The binder covers a mixed surface on a bacterial glutaredoxin domain-containing protein: a helix bearing acidic and aromatic side chains, the neighbouring strands, and a loop rich in glutamate. The binder is a nanobody (VHH), and residues are numbered sequentially along each chain, not by an antibody scheme. All structures and binding effects described here are computed, not measured.

Target sequence: MGIVKIFYKDDCPMCPMAKQLKDHLREKNVAVDDFNVGTTEGLAEATFYRVMALPTILVEDEAENSLGEWRGNVPHIDEVLSAVHSA

Starting nanobody: QVQLVESGGALVQPGGSLRLSCAASGFISGISSMRWYRQAPGKEREWVAGIKLANGKKSYEDSVEGRFTISRDDARNTVYLQMNSLKPEDTAVYYCAAATYESGTYRILYWGQGTQVTVSS

Modelled complex:
């Protein structure tokens, strides 16, 4: 089962939608890590994944193989669930 | 817990080479990738190179690609950064990091203490 990574910052206009997606995914027991790119740890992760637009949503398996990505937009939850379960 | 120890930092001349090492110990079976970061004075810590342990895929930040090579020795749980054609702008503290997966909802980056690389005449 895949892990969702959500990259955001505090004053990002589209990031409230990403937070809503995060909450819905967690209600369905999907693993979600969120990263504030204004922090040292969040920026470290963002630069590794070459995050250039916010919000960014990535789905990976435990080996860090990509299962899906949405950069600068928030997908419908069904798209994310499909990627999470493709592992 | 993962413990990381970097070594190999030194003072070198421009155009020179160094090899950094990062030895991992502790709960290493959960590590999904090993990565190098660097931090120059007054700057943010930035990613430099990474290797995914499951498939060995390597990646590099644009300014070091072609000059730096990440590799690993699975028998010693050690990752290396070979740095060639060094420039003064490569001067930084270099940090090794291990990304771990914790089942459920959480991933931790574990950091080493850093090793200083100085490129100067």
């Amino acid at each position: 089962m895949g892990i969702v990574k959500i990259f955001y910052k505090d004053d990002c206009p589209m990031c409230p939608m990403a937070k809503q997606l995060k909450d819905h995914l967690r209600e369905k027991n999907v693993a979600v890590d969120d990263f504030n790119v204004g922090t040292t740890e969040g920026l470290a992760e963002a630069t590794f994944y070459r995050v250039m637009a916010l919000p960014t949503i990535l789905v990976e398996d435990e080996a860090e193989n990509s299962l899906g990505e949405w950069r600068g937009n928030v997908p419908h939850i069904d798209e994310v669930l499909s990627a999470v379960h493709s592992a | 817990q993962v413990q990381l120890v970097e070594s190999g930092g030194a003072l070198v001349q421009p155009g020179g080479s160094l090899r950094l090492s990062c030895a991992a110990s502790g709960f290493i079976s959960g590590i999904s990738s090993m990565r190098w970061y660097r931090q120059a004075p007054g700057k943010e810590r930035e990613w430099v190179a990474g290797i995914k342990l499951a498939n060995g895929k390597k990646s590099y930040e644009d300014s070091v690609e072609g000059r730096f090579t990440i590799s690993r020795d699975d028998a010693r749980n050690t990752v290396y950064l070979q740095m060639n054609s060094l420039k003064p702008e490569d001067t930084a503290v270099y940090y090794c990091a291990a990304a771990t997966y914790e089942s459920g909802t959480y991933r931790i980056l574990y950091w080493g203490q850093g090793t200083q690389v100085t490129v100067s005449s």

## Step 1: Y106W and R107D

Both swaps fall in CDR3. Binder Y106 grazes target D33, while R107 forms salt bridges with target E60 and E64, hydrogen-bonds through its backbone to D33, and lies near the positive K5. The pair ranks far worse than the start and is dropped. The variant cannot be placed reliably on the target. Reversing a charge that faces glutamates is a likely cause, though the tryptophan may contribute.

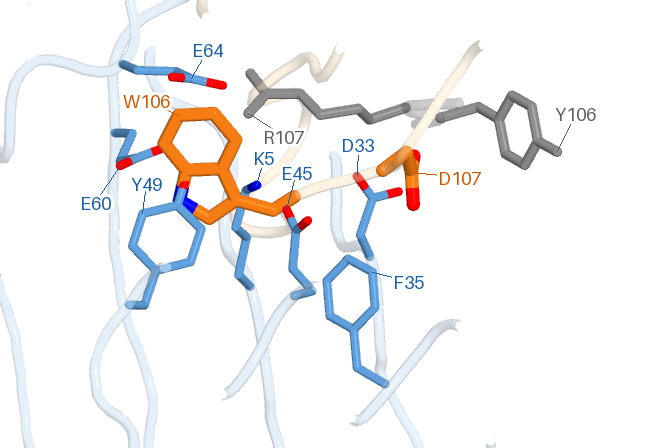
R107D and Y106W overlaid on the earlier pose, with old side chains gray, new ones orange, and target residues, including D33, E60 and E64, blue. These views use one predicted model apiece and draw its polar contacts as dashes; only those that persist from model to model count as bonds in the text.

## Step 2: L109E

L109E replaces a CDR3 leucine that lightly contacts E41, A44 and E45 on the target helix. The swap is predicted to weaken binding greatly, so the start remains the running best. No dependable complex emerges. Glutamate may be just long enough to push its negative charge against the helix's own glutamates.

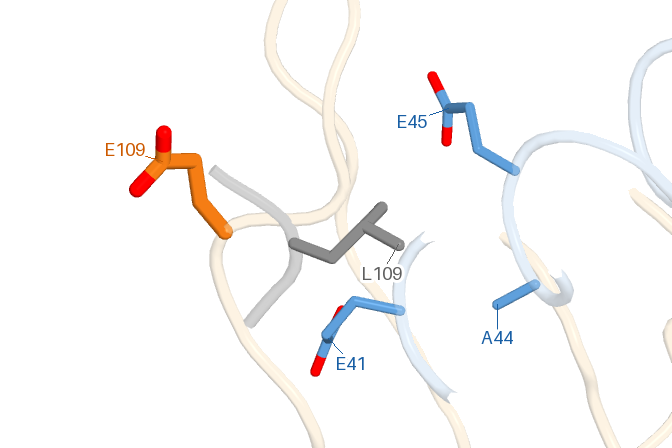
L109E overlaid on the earlier pose beside target E41, A44 and E45.

## Step 3: S32A

In CDR1, S32A removes the hydroxyl from a serine that rests against target E64 and hydrogen-bonds to it. The result is a better predicted binder and becomes the running best.

The alanine lies against both A63 and E64 of the target loop. Binder K52 gains a salt bridge to target E60, and binder G104 a backbone hydrogen bond to target E62, although the framework loses some contact with target A44. A small nonpolar side chain seems to let CDR1 settle against the loop, even at the cost of a hydrogen bond.

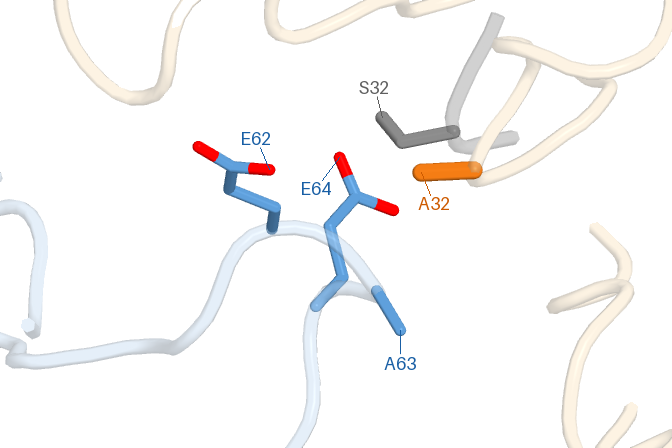
S32A beside target E62, A63 and E64.

## Step 4: A32Y

A32Y puts an aromatic ring where the CDR1 alanine meets target A63 and E64. It ranks far worse, and alanine stays. The variant has no convincing pose, probably because tyrosine needs more room than the loop leaves.

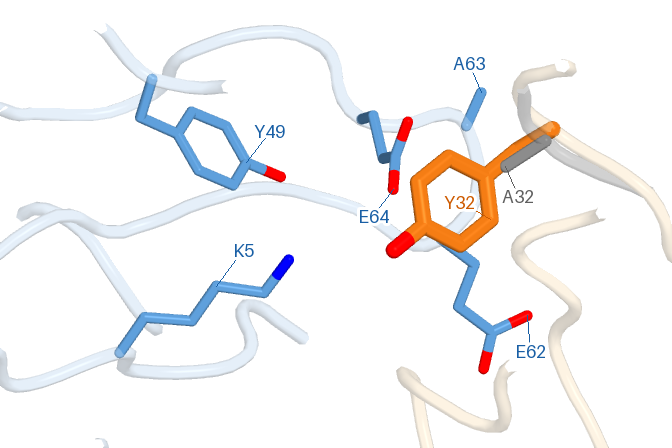
A32Y overlaid on the earlier pose near target E62, A63 and E64.

## Step 5: I108R

I108R changes a CDR3 isoleucine that makes no consistent contact with the target. The swap is predicted to strengthen binding and is carried forward.

The arginine finds no lasting partner either. Elsewhere, binder Y37, W47 and Y101 gain hydrogen bonds to target A44, T47 and E60 respectively, while binder K52 loses its salt bridge to E60. Extra positive charge may suit this acidic surface, or CDR3 may sit differently, but no direct contact explains the gain.

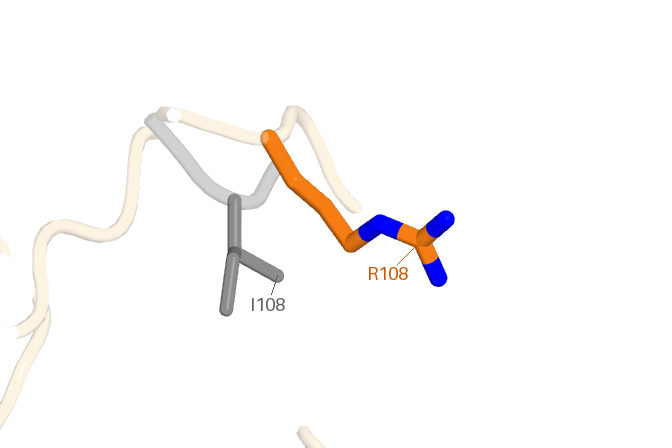
I108R, with no target residue close enough to draw.

## Step 6: A99V and T105G

These CDR3 swaps enlarge A99, which brushes target E64, and strip the side chain from T105, which has no regular target partner. Together they give a much poorer predicted binder, and the running best is unchanged.

The valine still only brushes E64, and the glycine comes just within reach of target I3 and E62. Binder Y101 and R107 lose their polar links to target E60, and R107 its hydrogen bond to target Y49. The combination may disturb the shape of CDR3, but neither swap can be blamed alone.

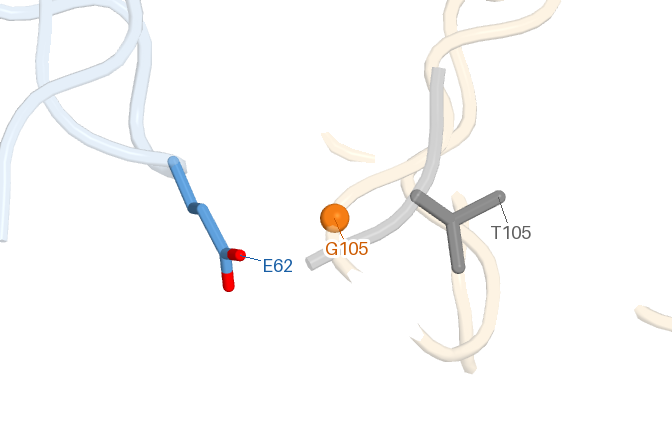
T105G beside target E62.

## Step 7: T105G and L109D

T105G is now paired with L109D, also in CDR3. In the running best, T105 has no stable hold on the target, and L109 leans on target E41 and E45. This design ranks better, and both swaps are kept.

The glycine skims target I3, A31, D33 and E62, and the aspartate makes no persistent contact. Framework E44 trades its contact with target L43 for a hydrogen bond to target T40. Being shorter than the glutamate of step 2, aspartate may keep its charge clear of the acidic helix. The surrounding sequence also differs, however, and the gain belongs to the pair.

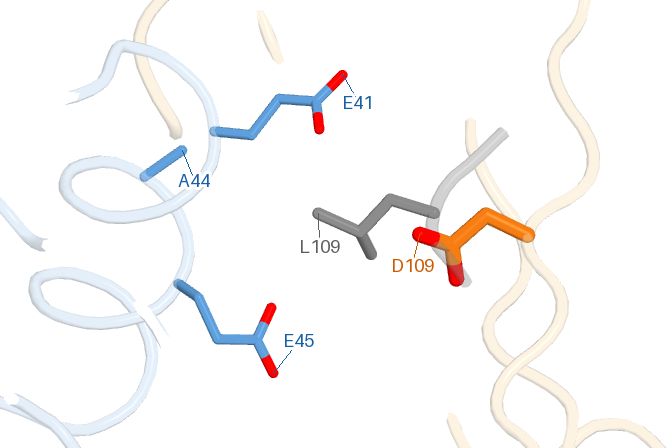
L109D with target E41, A44 and E45.

## Step 8: S33Y and R107N

S33Y replaces a CDR1 serine that hydrogen-bonds to target E64. R107N removes the CDR3 arginine, which now pairs with target E45 and remains near target K5. Predicted binding weakens sharply, and neither swap is kept. With no trustworthy pose to inspect, crowding by the tyrosine and loss of the salt bridge are both plausible causes.

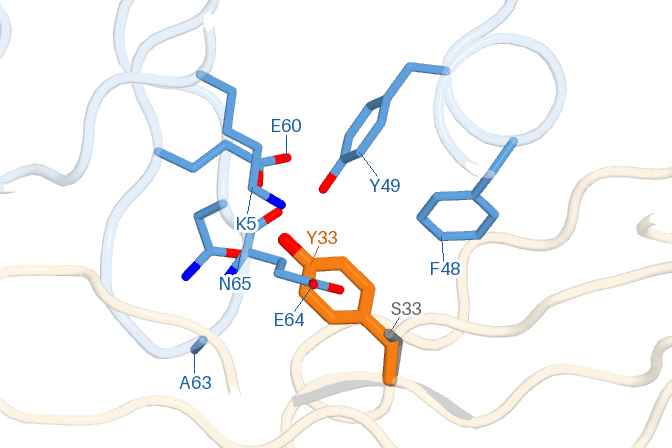
S33Y overlaid on the earlier pose among target residues including F48, Y49 and E64.

## Step 9: N55S

N55S shortens a CDR2 asparagine in marginal contact with target N65. The variant ranks about the same, so the running best stands. Serine makes the same faint contact, which suggests that little depends on the asparagine's amide.

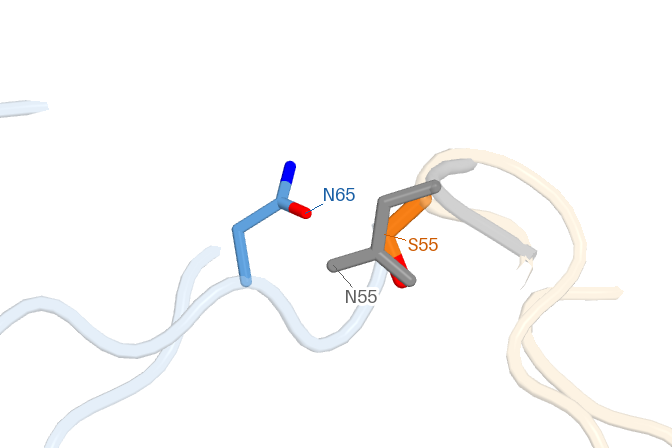
N55S beside target N65.

## Step 10: A32L and G104Y

A32L enlarges the CDR1 alanine lying against target A63 and E64, and G104Y adds a ring to a CDR3 glycine that grazes target A31. The outcome is a far poorer predicted binder, which is set aside. It finds no reliable position on the target. Crowding at binder position 32 would agree with step 4, but losing the flexible glycine could also matter.

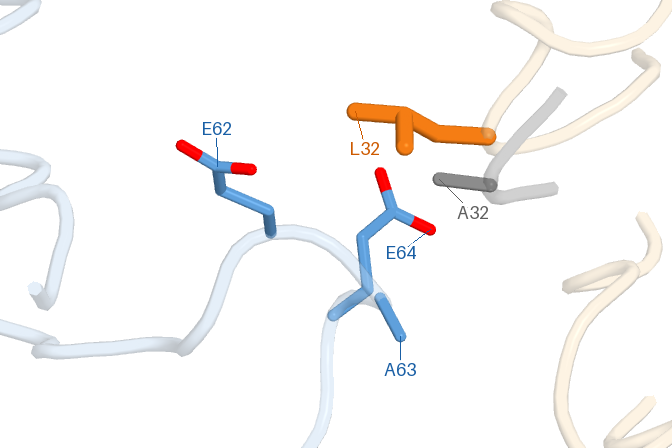
A32L near target E62, A63 and E64.

## Step 11: K57I

In CDR2, K57I puts a hydrophobic residue in place of a lysine with no sustained target contact. Predicted binding is essentially unchanged, and lysine is retained. The isoleucine also stays off the target, although binder N55 gains a hydrogen bond to target N65. The position appears to lie outside the working interface.

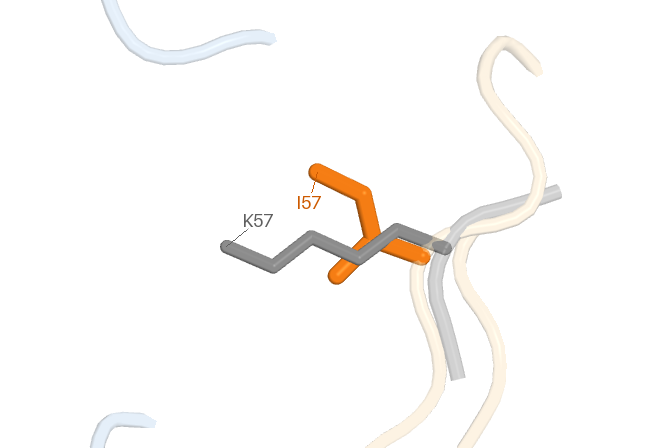
K57I, with no target residue near enough to show.

## Step 12: A32K

A32K brings a positive charge to the CDR1 site where alanine touches A63 and E64 of the acidic target loop. It ranks far worse and is discarded.

The lysine only grazes target E62 and E64, and the nanobody moves. Binder K52 picks up a salt bridge to target E45, but binder S33 loses its hydrogen bond to target E64 and binder R35 comes off target F48. As with tyrosine, size seems to be the trouble, and a complementary charge does not make up for it.

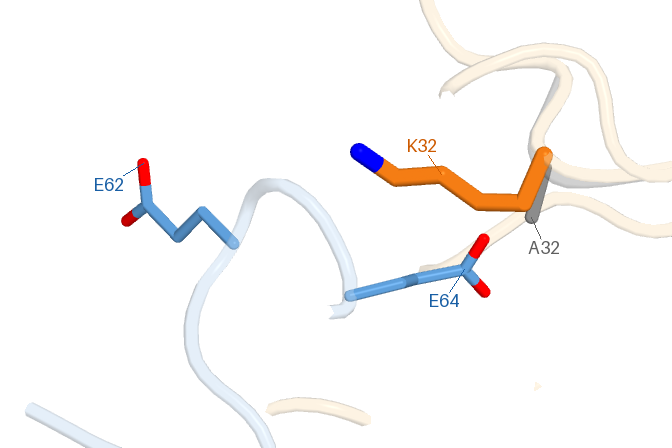
A32K near target E62 and E64, with the old binder overlaid on the new pose.

## Step 13: R35K

R35K exchanges one positive side chain for another in CDR1. The arginine forms salt bridges with target E45 and E64, lies against target F48 and sits close to target K5. The swap is predicted to weaken binding severely, so arginine stays.

Lysine keeps E45 and F48 but loses E64, and binder Y101 no longer rests on K5. Arginine's longer reach and broad guanidinium group probably let it span the target's helix and loop in a way lysine cannot.

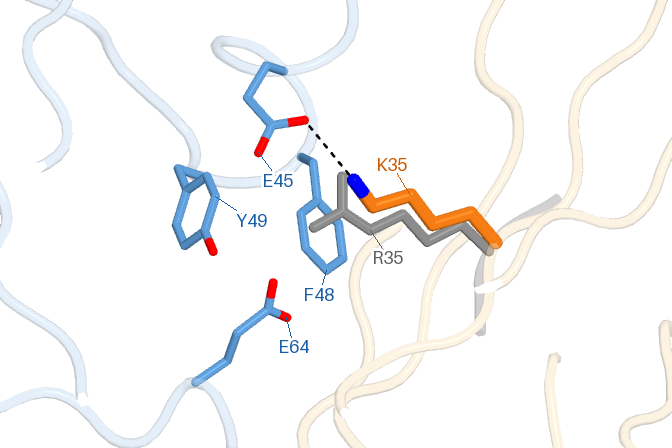
R35K with target E45, F48, Y49 and E64.

## Step 14: R35F

R35F puts an uncharged ring in place of the same arginine, the partner of target E45, E64 and F48. This is a poorer predicted binder than the running best and is not adopted, though the drop is smaller than with lysine.

The phenylalanine nestles against target A44 and F48 in an altered pose. The framework gains contacts with target T40 and E41, while binder A32 and S33 lose their hold on the target loop. Added packing along the helix may partly offset the missing salt bridges.

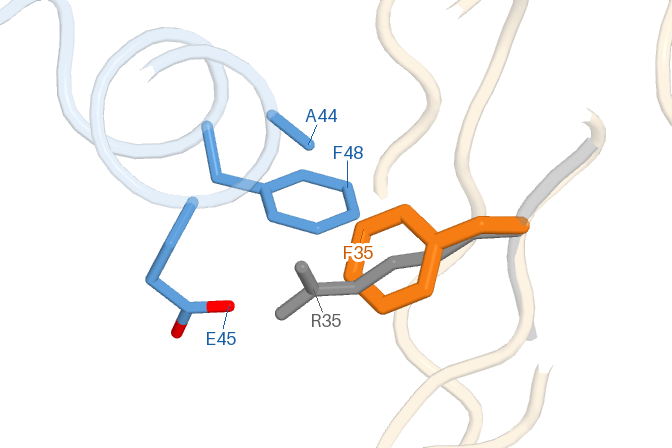
R35F near target A44, E45 and F48, with the old binder overlaid on the new pose.

## Step 15: S33L

S33L, made alone, replaces the CDR1 serine that hydrogen-bonds to target E64. The design ranks far worse, and serine remains. No well-defined complex is predicted. Leucine both removes the hydroxyl and adds bulk, so the site probably needs a small side chain, a polar one, or both.

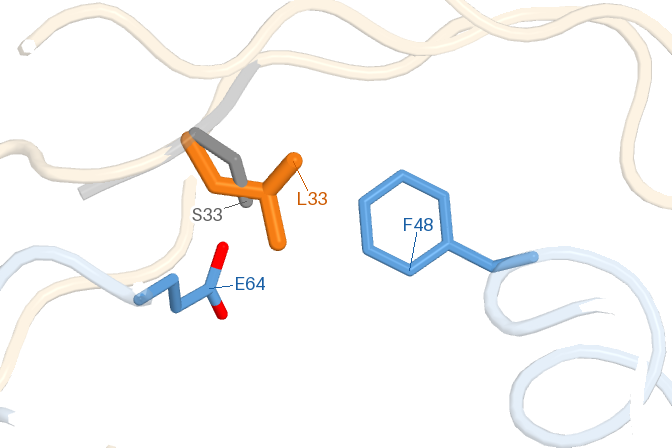
S33L overlaid on the earlier pose beside target F48 and E64.

## Step 16: A99T

A99T introduces a branched, polar residue where the CDR3 alanine lightly meets target E64. It ranks level with the running best and is not taken up. Threonine makes the same slight contact, and binder Y37 and Y101 lose packing against target A44 and K5 respectively, at no evident cost. A modest increase in size seems tolerable here.

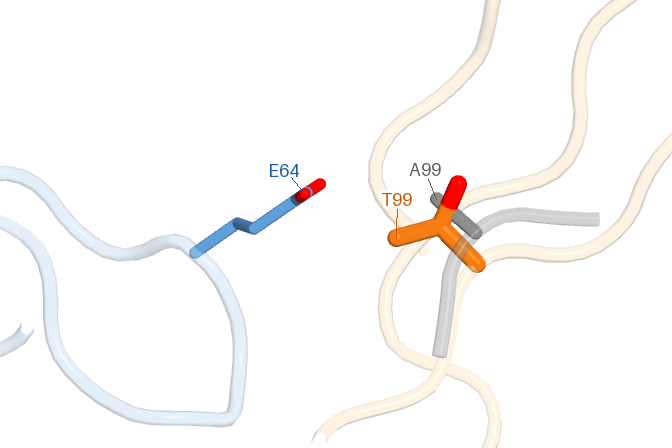
A99T beside target E64.

## Step 17: N55S and A99V

N55S in CDR2 is combined with A99V in CDR3. The old residues make only glancing contact with target N65 and E64 respectively. The pair is predicted to strengthen binding and becomes the running best.

The new residues make the same glancing contacts, which leaves the gain unexplained. N55S alone is neutral in step 9, pointing to the valine or to the combination. Yet A99V is also part of the much poorer pair in step 6, so its effect probably depends on the rest of the sequence.

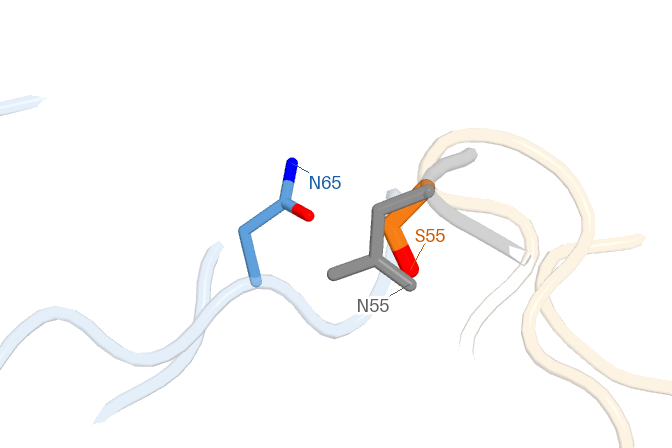
N55S with target N65.

## The resulting design

The design from step 17 is the best overall and a far better predicted binder than the start, with a confidently modelled interface. It carries S32A, N55S, A99V, T105G, I108R and L109D.

Final nanobody: QVQLVESGGALVQPGGSLRLSCAASGFISGIASMRWYRQAPGKEREWVAGIKLASGKKSYEDSVEGRFTISRDDARNTVYLQMNSLKPEDTAVYYCAAVTYESGGYRRDYWGQGTQVTVSS

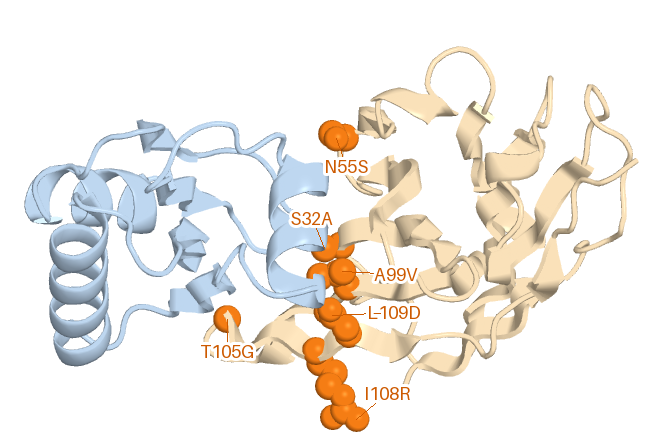
The whole final complex, with the target pale blue, the binder pale orange, and side chains that differ from the start as orange spheres.

## What this target wants from a binder

The predictions favor a CDR1 fitted closely to the target loop around E64. That means a small alanine at binder position 32, a hydrogen-bonding serine at 33, and an arginine at 35 that links target E45 and E64 while lying against F48. They also favor keeping binder R107, which ends up paired with target E45, although it is only ever replaced alongside another swap.

Other binder residues support the modelled interface but are untested. K52 pairs with target E60, and Y101 lies across target I3, K5, E62 and E64. In the framework, Y37, E44 and W47 cover the target helix, while Y60, D62 and E65 engage target R50.

The predictions argue against bulk at binder positions 32 and 33, against replacing R35 even with lysine, and against glutamate at 109, where aspartate is accepted together with G105. Positions with little direct contact, such as 99, 105 and 108, offer room for predicted gains, but swaps there are best judged in the sequence that will carry them.